Client: The target is human Mucin-6 (MUC6): GHCSLEGGSFVTTFDARPYRFHGTCTYILLQSPQLPEDGALMAVYDKSGVSHSETSLVAVVYLSRQDKIVISQDEVVTNNGEAKWLPYKTRNITVFRQTSTHLQMATSFGLELVVQLRPIFQAYVTVGPQFRGQTRGLCGNFNGDTTDDFTTSMGIAEGTASLFVDSWRAGNCPAALERETDPCS
The starting minibinder is: SMKRIRVYIEVEGDPEKIEEAALKIEEIAKELGVEVFVFYREEDGKTVVVILVEGDEEKVKEFVERVREILKELGAKVEVEEEEL

Here is the predicted structure of the unmutated complex.
């Protein structure tokens, strides 16, 4: 299965459903019981220009009980807040420079992440067949049916990308939490 | 030395009330200088809210104490699990 995060906040799910959104939060890309130690893949988006409506990918985060690997647009790779030299290895994960413009995170559990650093920061997620029907998040549920790829964190299939994406916020979203005009809540 | 820890706070309760508290929880994290993620996870067919916090041990423990009080006031069931980094 392949999921892509491309410029202008464009996403294509594991079931090949394309969508676009505007957001400045950290979002869950992928959760699955196939990821060890409560692993999750997350994406960080921020404003991409002078227009508040334009957002782009600025980092990808792999989070588990032992690790928080961050690959960011400034080309720095960290684990648990500490900058790491490449190639960087843990028990199950290797992060290395694939080309002058691409980094790769390879894992022993069927997840592969390729990050294009230049000219535009983009990410490409590949999962093995064991993930079929067992994924949640912005990359969809990988069940071969695009009609329910917009399933929220509460399990509701939505018809619009915005409600679906908002349900997968994972924190550090002051703009998203302040979208309502109630200053006293 | 400044020991870093990571704590998972797993919460069962009304998701709307917990989400309303998320602003307070994130403000506490900023005040204490700890990083926090608040997200949903599915466990055995149930939706569970996860509050993951990491940072300096003393600051994280203060965060956990303050957030536990907020969650207790909401009537939420709370399970806390610490991981050393």
């Amino acid at each position: 299965g392949h999921c892509s995060l491309e410029g202008g906040s464009f996403v294509t799910t594991f079931d090949a459903r394309p969508y676009r959104f505007h957001g400045t939060c950290t979002y869950i890309l992928l959760q699955s019981p196939q990821l060890p130690e409560d692993g999750a893949l997350m994406a960080v988006y921020d404003k991409s220009g002078v227009s508040h409506s334009e957002t782009s990918l600025v980092a990808v985060v792999y989070l588990s009980r032992q690790d928080k690997i961050v690959i960011s647009q400034d080309e720095v790779v960290t684990n648990n807040g500490e900058a790491k030299w490449l190639p960087y290895k843990t028990r199950n994960i290797t992060v290395f420079r694939q080309t002058s413009t691409h980094l790769q995170m390879a894992t022993s559990f069927g997840l592969e992440l390729v990050v294009q650093l230049r000219p535009i920061f983009q990410a490409y997620v590949t999962v093995g067949p064991q993930f079929r029907g067992q994924t949640r998040g912005l990359c969809g549920n990988f069940n071969g049916d695009t009609t329910d790829d917009f399933t929220t964190s509460m399990g509701i299939a939505e018809g619009t990308a915005s409600l679906f994406v908002d349900s997968w916020r994972a924190g550090n979203c002051p703009a998203a939490l302040e979208r309502e005009t109630d200053p006293c809540s | 030395s400044m020991k870093r820890i990571r704590v998972y706070i797993e919460v069962e309760g009304d998701p709307e009330k917990i989400e309303e508290a998320a602003l307070k929880i994130e403000e506490i994290a900023k005040e204490l200088g700890v990083e926090v993620f608040v997200f949903y996870r599915e466990e055995d067919g149930k939706t569970v809210v996860v509050i993951l916090v990491e940072g300096d041990e003393e600051k994280v423990k203060e965060f956990v104490e303050r957030v536990r009080e907020i969650l207790k006031e909401l009537g939420a069931k709370v399970e806390v699990e610490e991981e050393e980094l």

Consultant: Every structure and outcome here comes from comparing computed models, not from measurement.

Client: In the binder, R6 hydrogen-bonds to target N80, Y40 touches target Q31, S153 and M154, and E54 forms a salt bridge with target K68. Should R6Y, Y40V and E54T count as a gain-of-binding design?

Consultant: No, it is predicted to lose binding heavily, so the starting design remains our template. No reliable pose emerges. Removing two polar links may contribute, but the blame cannot be apportioned.

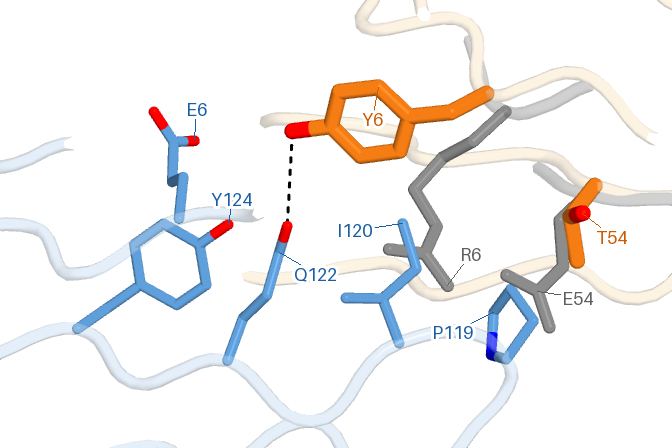
R6Y and E54T, with the old binder laid onto the new pose, old side chains gray, new ones orange, and target P119, I120 and Y124 blue. Each close-up shows one of several predicted models, with close polar atoms joined by dashes; the text goes by what most predictions agree on, which may be fewer bonds.

Client: Binder F37 rests on target M42, and binder L52 on target L63. Would F37I and L52F, together with Y40V, be worth keeping?

Consultant: No, predicted binding declines. I37 reaches target M42, L63 and A170, F52 spreads over target L63 to R65, and V40's backbone bonds to target R136 instead of Q31. Binder Y8 loses its bond to target S64, so F52 may be crowding it.

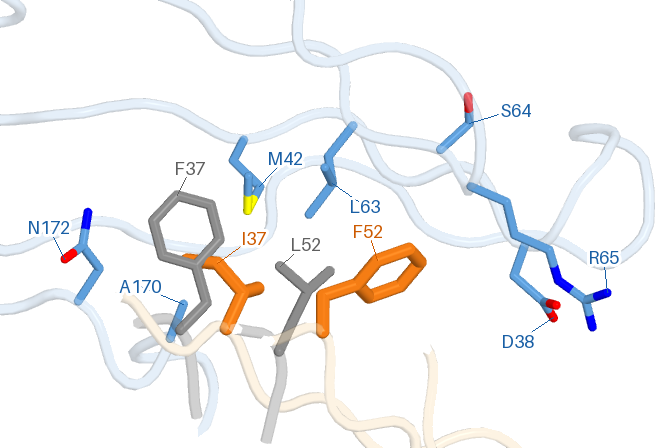
F37I and L52F beside target M42, L63, S64, R65 and A170.

Client: In which direction does Y40V push binding when paired with E54Y, which gives up the salt bridge to target K68?

Consultant: Upward, in the prediction, and this becomes the template. V40 keeps the backbone bond to target Q31 and still touches S153, while Y54 lies against target L63 and K68. Ring packing may compensate for the lost charge pair, though neither edit is isolated.

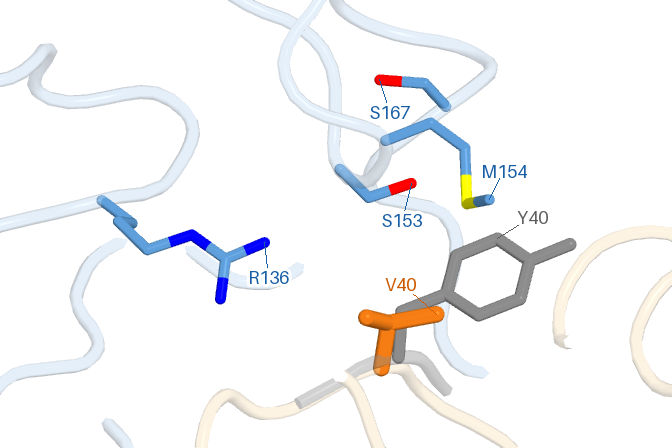
Y40V beside target R136, S153 and M154.

Client: Binder L23 grazes target R169, binder V36 grazes target A170 and N172, and Y54 has that new packing. Do L23A, V36T and Y54E make the association less stable?

Consultant: Yes, the modelled association is much less stable. E54 regains its salt bridge and T36 hydrogen-bonds to target N172, but A23 has no lasting contact and binder V40 loses its bond to target Q31. Shrinking a helix leucine and making a strand valine polar may disturb the binder's own packing.

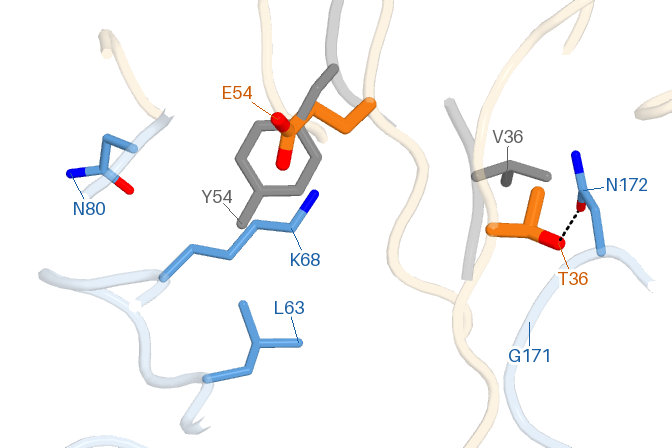
Y54E and V36T beside target L63, K68 and N172.

Client: Binder F39 sits among target I28, M42, L63 and A170, and binder L52 and Y54 both touch target L63. What affinity change is expected from F39W, L52V and Y54E?

Consultant: None to speak of is predicted, so the template stays. The binder shifts, with W39 on target I28, Q31 and L63, V52 on target L63, and E54 paired with target K68. Gains and losses seem to cancel.

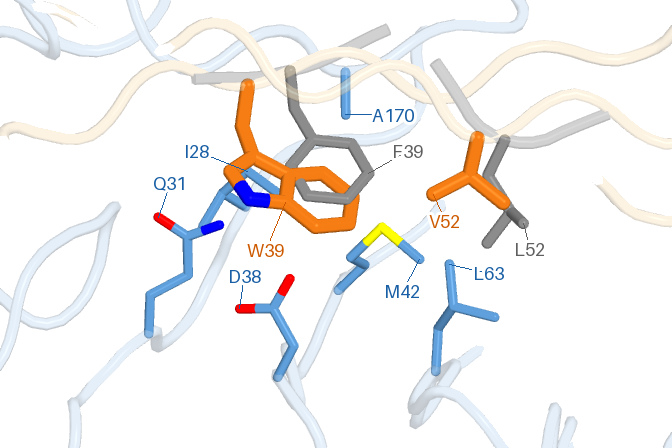
F39W and L52V beside target I28, Q31 and L63.

Client: Binder Y8 leans on target R65, and binder Y54 on target L63 and K68. Is Y8W with Y54E a gain-of-binding design?

Consultant: Yes, the predicted gain is large, and both edits enter the template. W8 covers target L63, S64 and R65, while E54 both packs and pairs with target K68. The broad indole ring is the likelier cause, since earlier designs containing Y54E show no gain.

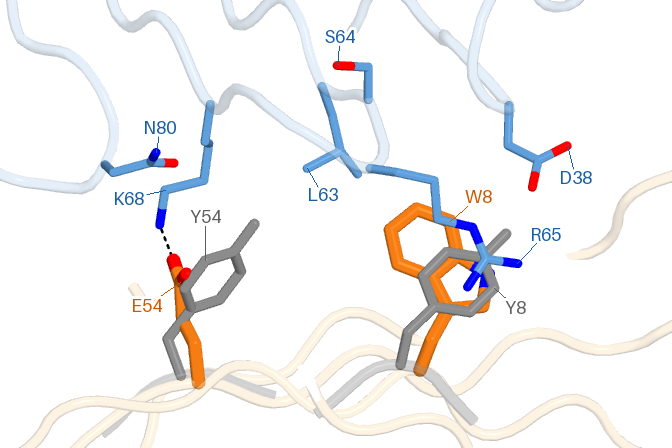
Y8W and Y54E beside target L63, S64, R65 and K68.

Client: Binder W8 now covers that stretch, and binder V40 meets target Q31 and S153. If W8Y and V40I were adopted, would they be worth keeping?

Consultant: No, modelled binding declines. I40 makes the same contacts as valine. Y8 bonds to the target S64 backbone and touches R65 but leaves L63, suggesting that a hydrogen bond does not replace the wider ring.

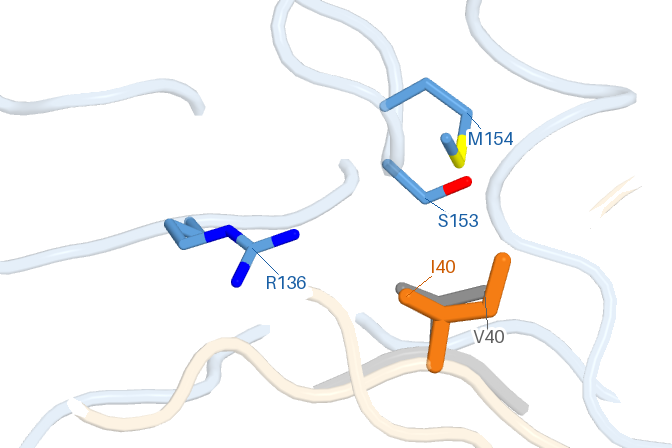
V40I beside target R136, S153 and M154.

Client: Binder W8 and L52 share target L63. Which way do W8Y and L52F push binding?

Consultant: Sharply downward, as computed. F52 occupies target L63 to R65, Y8 hydrogen-bonds to target D38 and R65, and binder V40 loses its bond to target Q31. Covering this patch from position 52 apparently cannot substitute for W8.

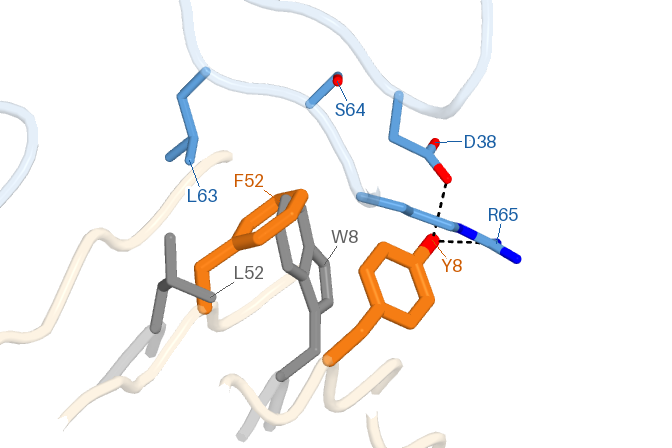
W8Y and L52F beside target D38, L63, S64 and R65.

Client: Binder F37 contacts target T26, M42 and A170. Does F37L, combined with W8Y, destabilize the association?

Consultant: Yes, it is predicted to be less stable. L37 keeps those partners, whereas Y8 again misses target L63, so I suspect the loss of tryptophan.

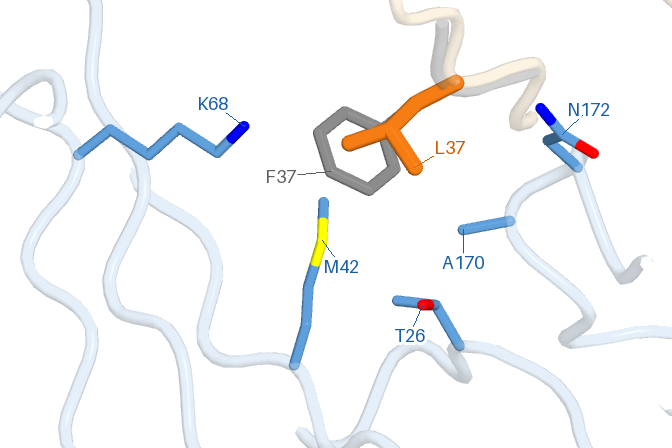
F37L beside target T26, M42 and A170.

Client: Binder E35 forms a salt bridge with target K68, and binder V48 has no lasting target contact. How is affinity expected to change with W8Y, E35D and V48T?

Consultant: A large decrease is expected, leaving the template unchanged. The shorter aspartate might struggle to reach the lysine, but the pose is too uncertain for contacts to explain the result.

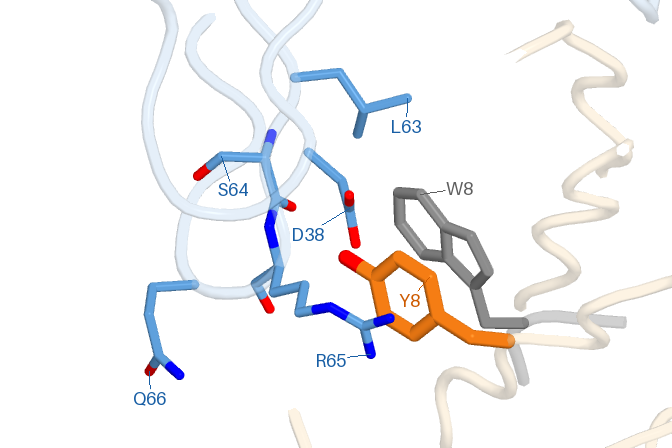
W8Y with target L63, S64 and R65.

Client: Binder V40 touches target S153, T47 brushes target M154, and L52 rests on target L63. Should V40I, T47L and L52W, plus V48T, be considered a gain-of-binding design?

Consultant: Yes, it gains predicted binding and becomes the template. I40 and L47 both meet target M154, as does binder E16, while T48 makes no steady contact. W52 spans target L63 and K68, and binder E54 loses its salt bridge there. More nonpolar cover on both patches plausibly helps, but no single edit can take the credit.

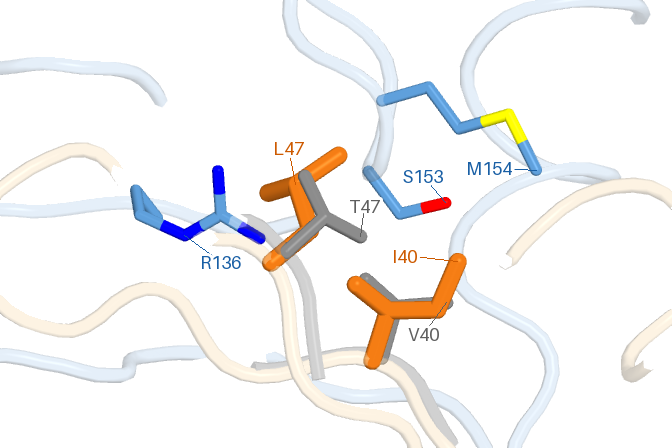
V40I and T47L beside target R136, S153 and M154.

Client: On the binder's first helix, E26 just reaches target G171, and K30 has no steady partner. Would E26Y and K30E be worth adopting?

Consultant: Not especially; predicted binding barely changes, so neither is kept. Y26 bonds to the target G171 backbone and lies against G171 and N172, while E30 skims target N172. These contacts may be too exposed to add much.

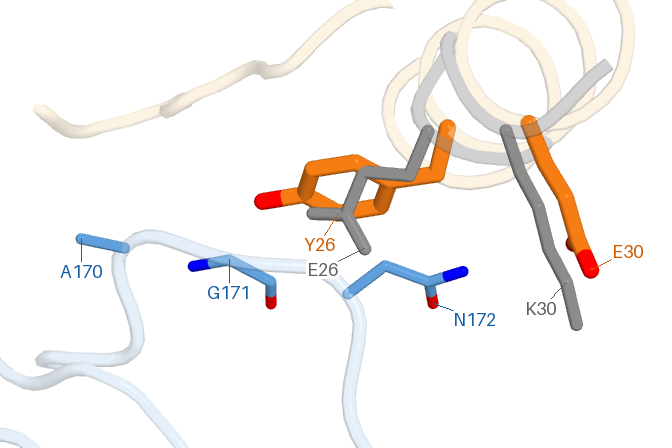
E26Y and K30E beside target A170, G171 and N172.

Client: Binder R6 bonds to target N80, F37 touches target T26, M42, L63 and K68, and E42 lies against target R136. Where do R6T, F37L and E42R push binding?

Consultant: Nowhere; computed binding stays put, as does the template. T6 loses contact, L37 touches target M42 and A170, and R42 puts a positive charge against target R136. A new salt bridge from binder R41 to target D38 may offset those costs.

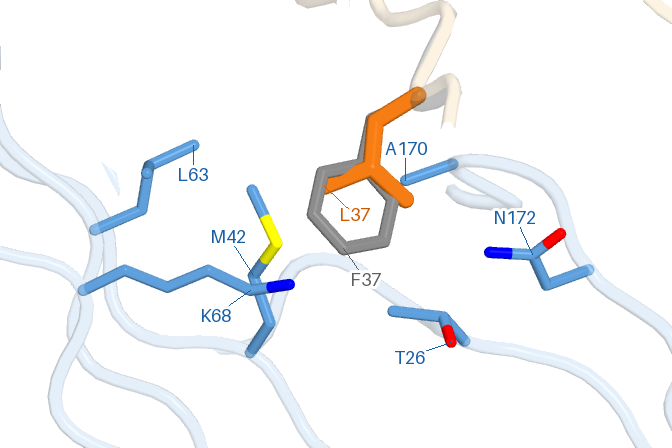
F37L beside target M42, L63, K68 and A170.

Client: Does F37Y alone, adding a hydroxyl to the ring on target M42, make the association less stable?

Consultant: No, modelled stability is about the same, and the template keeps F37. Y37 retains the ring's contacts and adds a hydrogen bond to target K68, which may merely replace bonds to water.

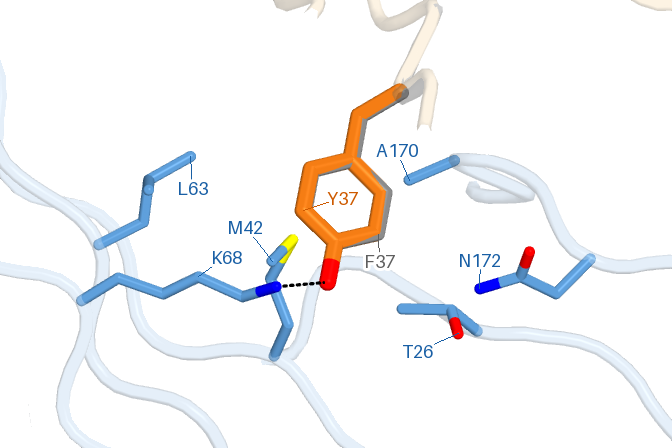
F37Y beside target T26, M42, L63 and K68.

Client: Binder F39 touches target I28, L63 and A170, while binder T48 has no steady partner. What affinity change is expected for F39Y with T48V?

Consultant: Essentially none is predicted, so neither is carried forward. Y39 keeps target I28 and A170 but leaves L63, and V48 also lacks a lasting contact. Both swaps seem conservative enough to be tolerated together.

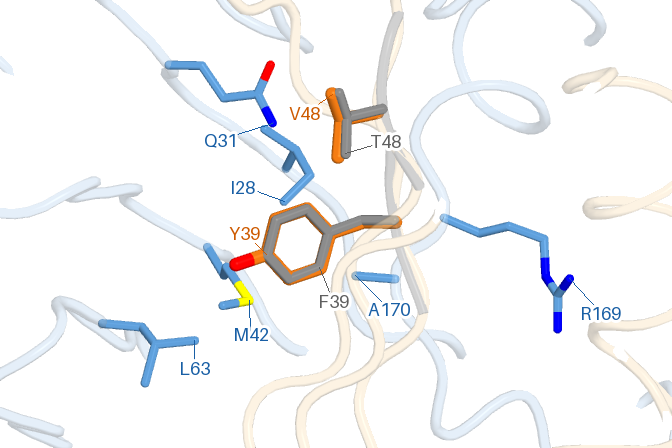
F39Y and T48V with target I28, L63 and A170.

Client: Which design comes out best overall?

Consultant: The one carrying Y8W, Y40I, T47L, V48T and L52W relative to the start. It is predicted to bind far better than the starting design, with a confidently modelled interface: SMKRIRVWIEVEGDPEKIEEAALKIEEIAKELGVEVFVFIREEDGKLTVVIWVEGDEEKVKEFVERVREILKELGAKVEVEEEEL

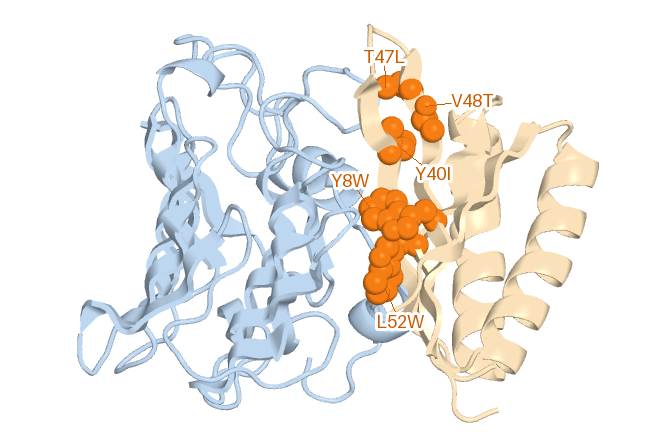
The final complex, with the target pale blue, the binder pale orange and side chains that differ from the start as orange spheres.

Client: What does this target want from a binder?

Consultant: The predictions favor broad nonpolar cover around target L63. Tryptophan at binder position 8 has the strongest support, since every design returning it to tyrosine declines, although always alongside other edits. They also favor W52 on target L63 and K68 together with aliphatic I40 and L47 on target M154, supported only as a group.

Along the binder's second strand, rings at 37 and 39 cover target M42 and I28, with some tolerance for other aromatics and for leucine at 37. The backbones of binder 38 and 40 bond to target A170 and Q31, and acidic binder E35 and E81 pair with target K68 and R65.

The predictions argue against shrinking W8. They are also unfavorable for designs with phenylalanine at 52 and those that lose the Q31 backbone bond, though neither effect is isolated. Extra hydrogen bonds from binder positions 26 and 37 bring no computed benefit.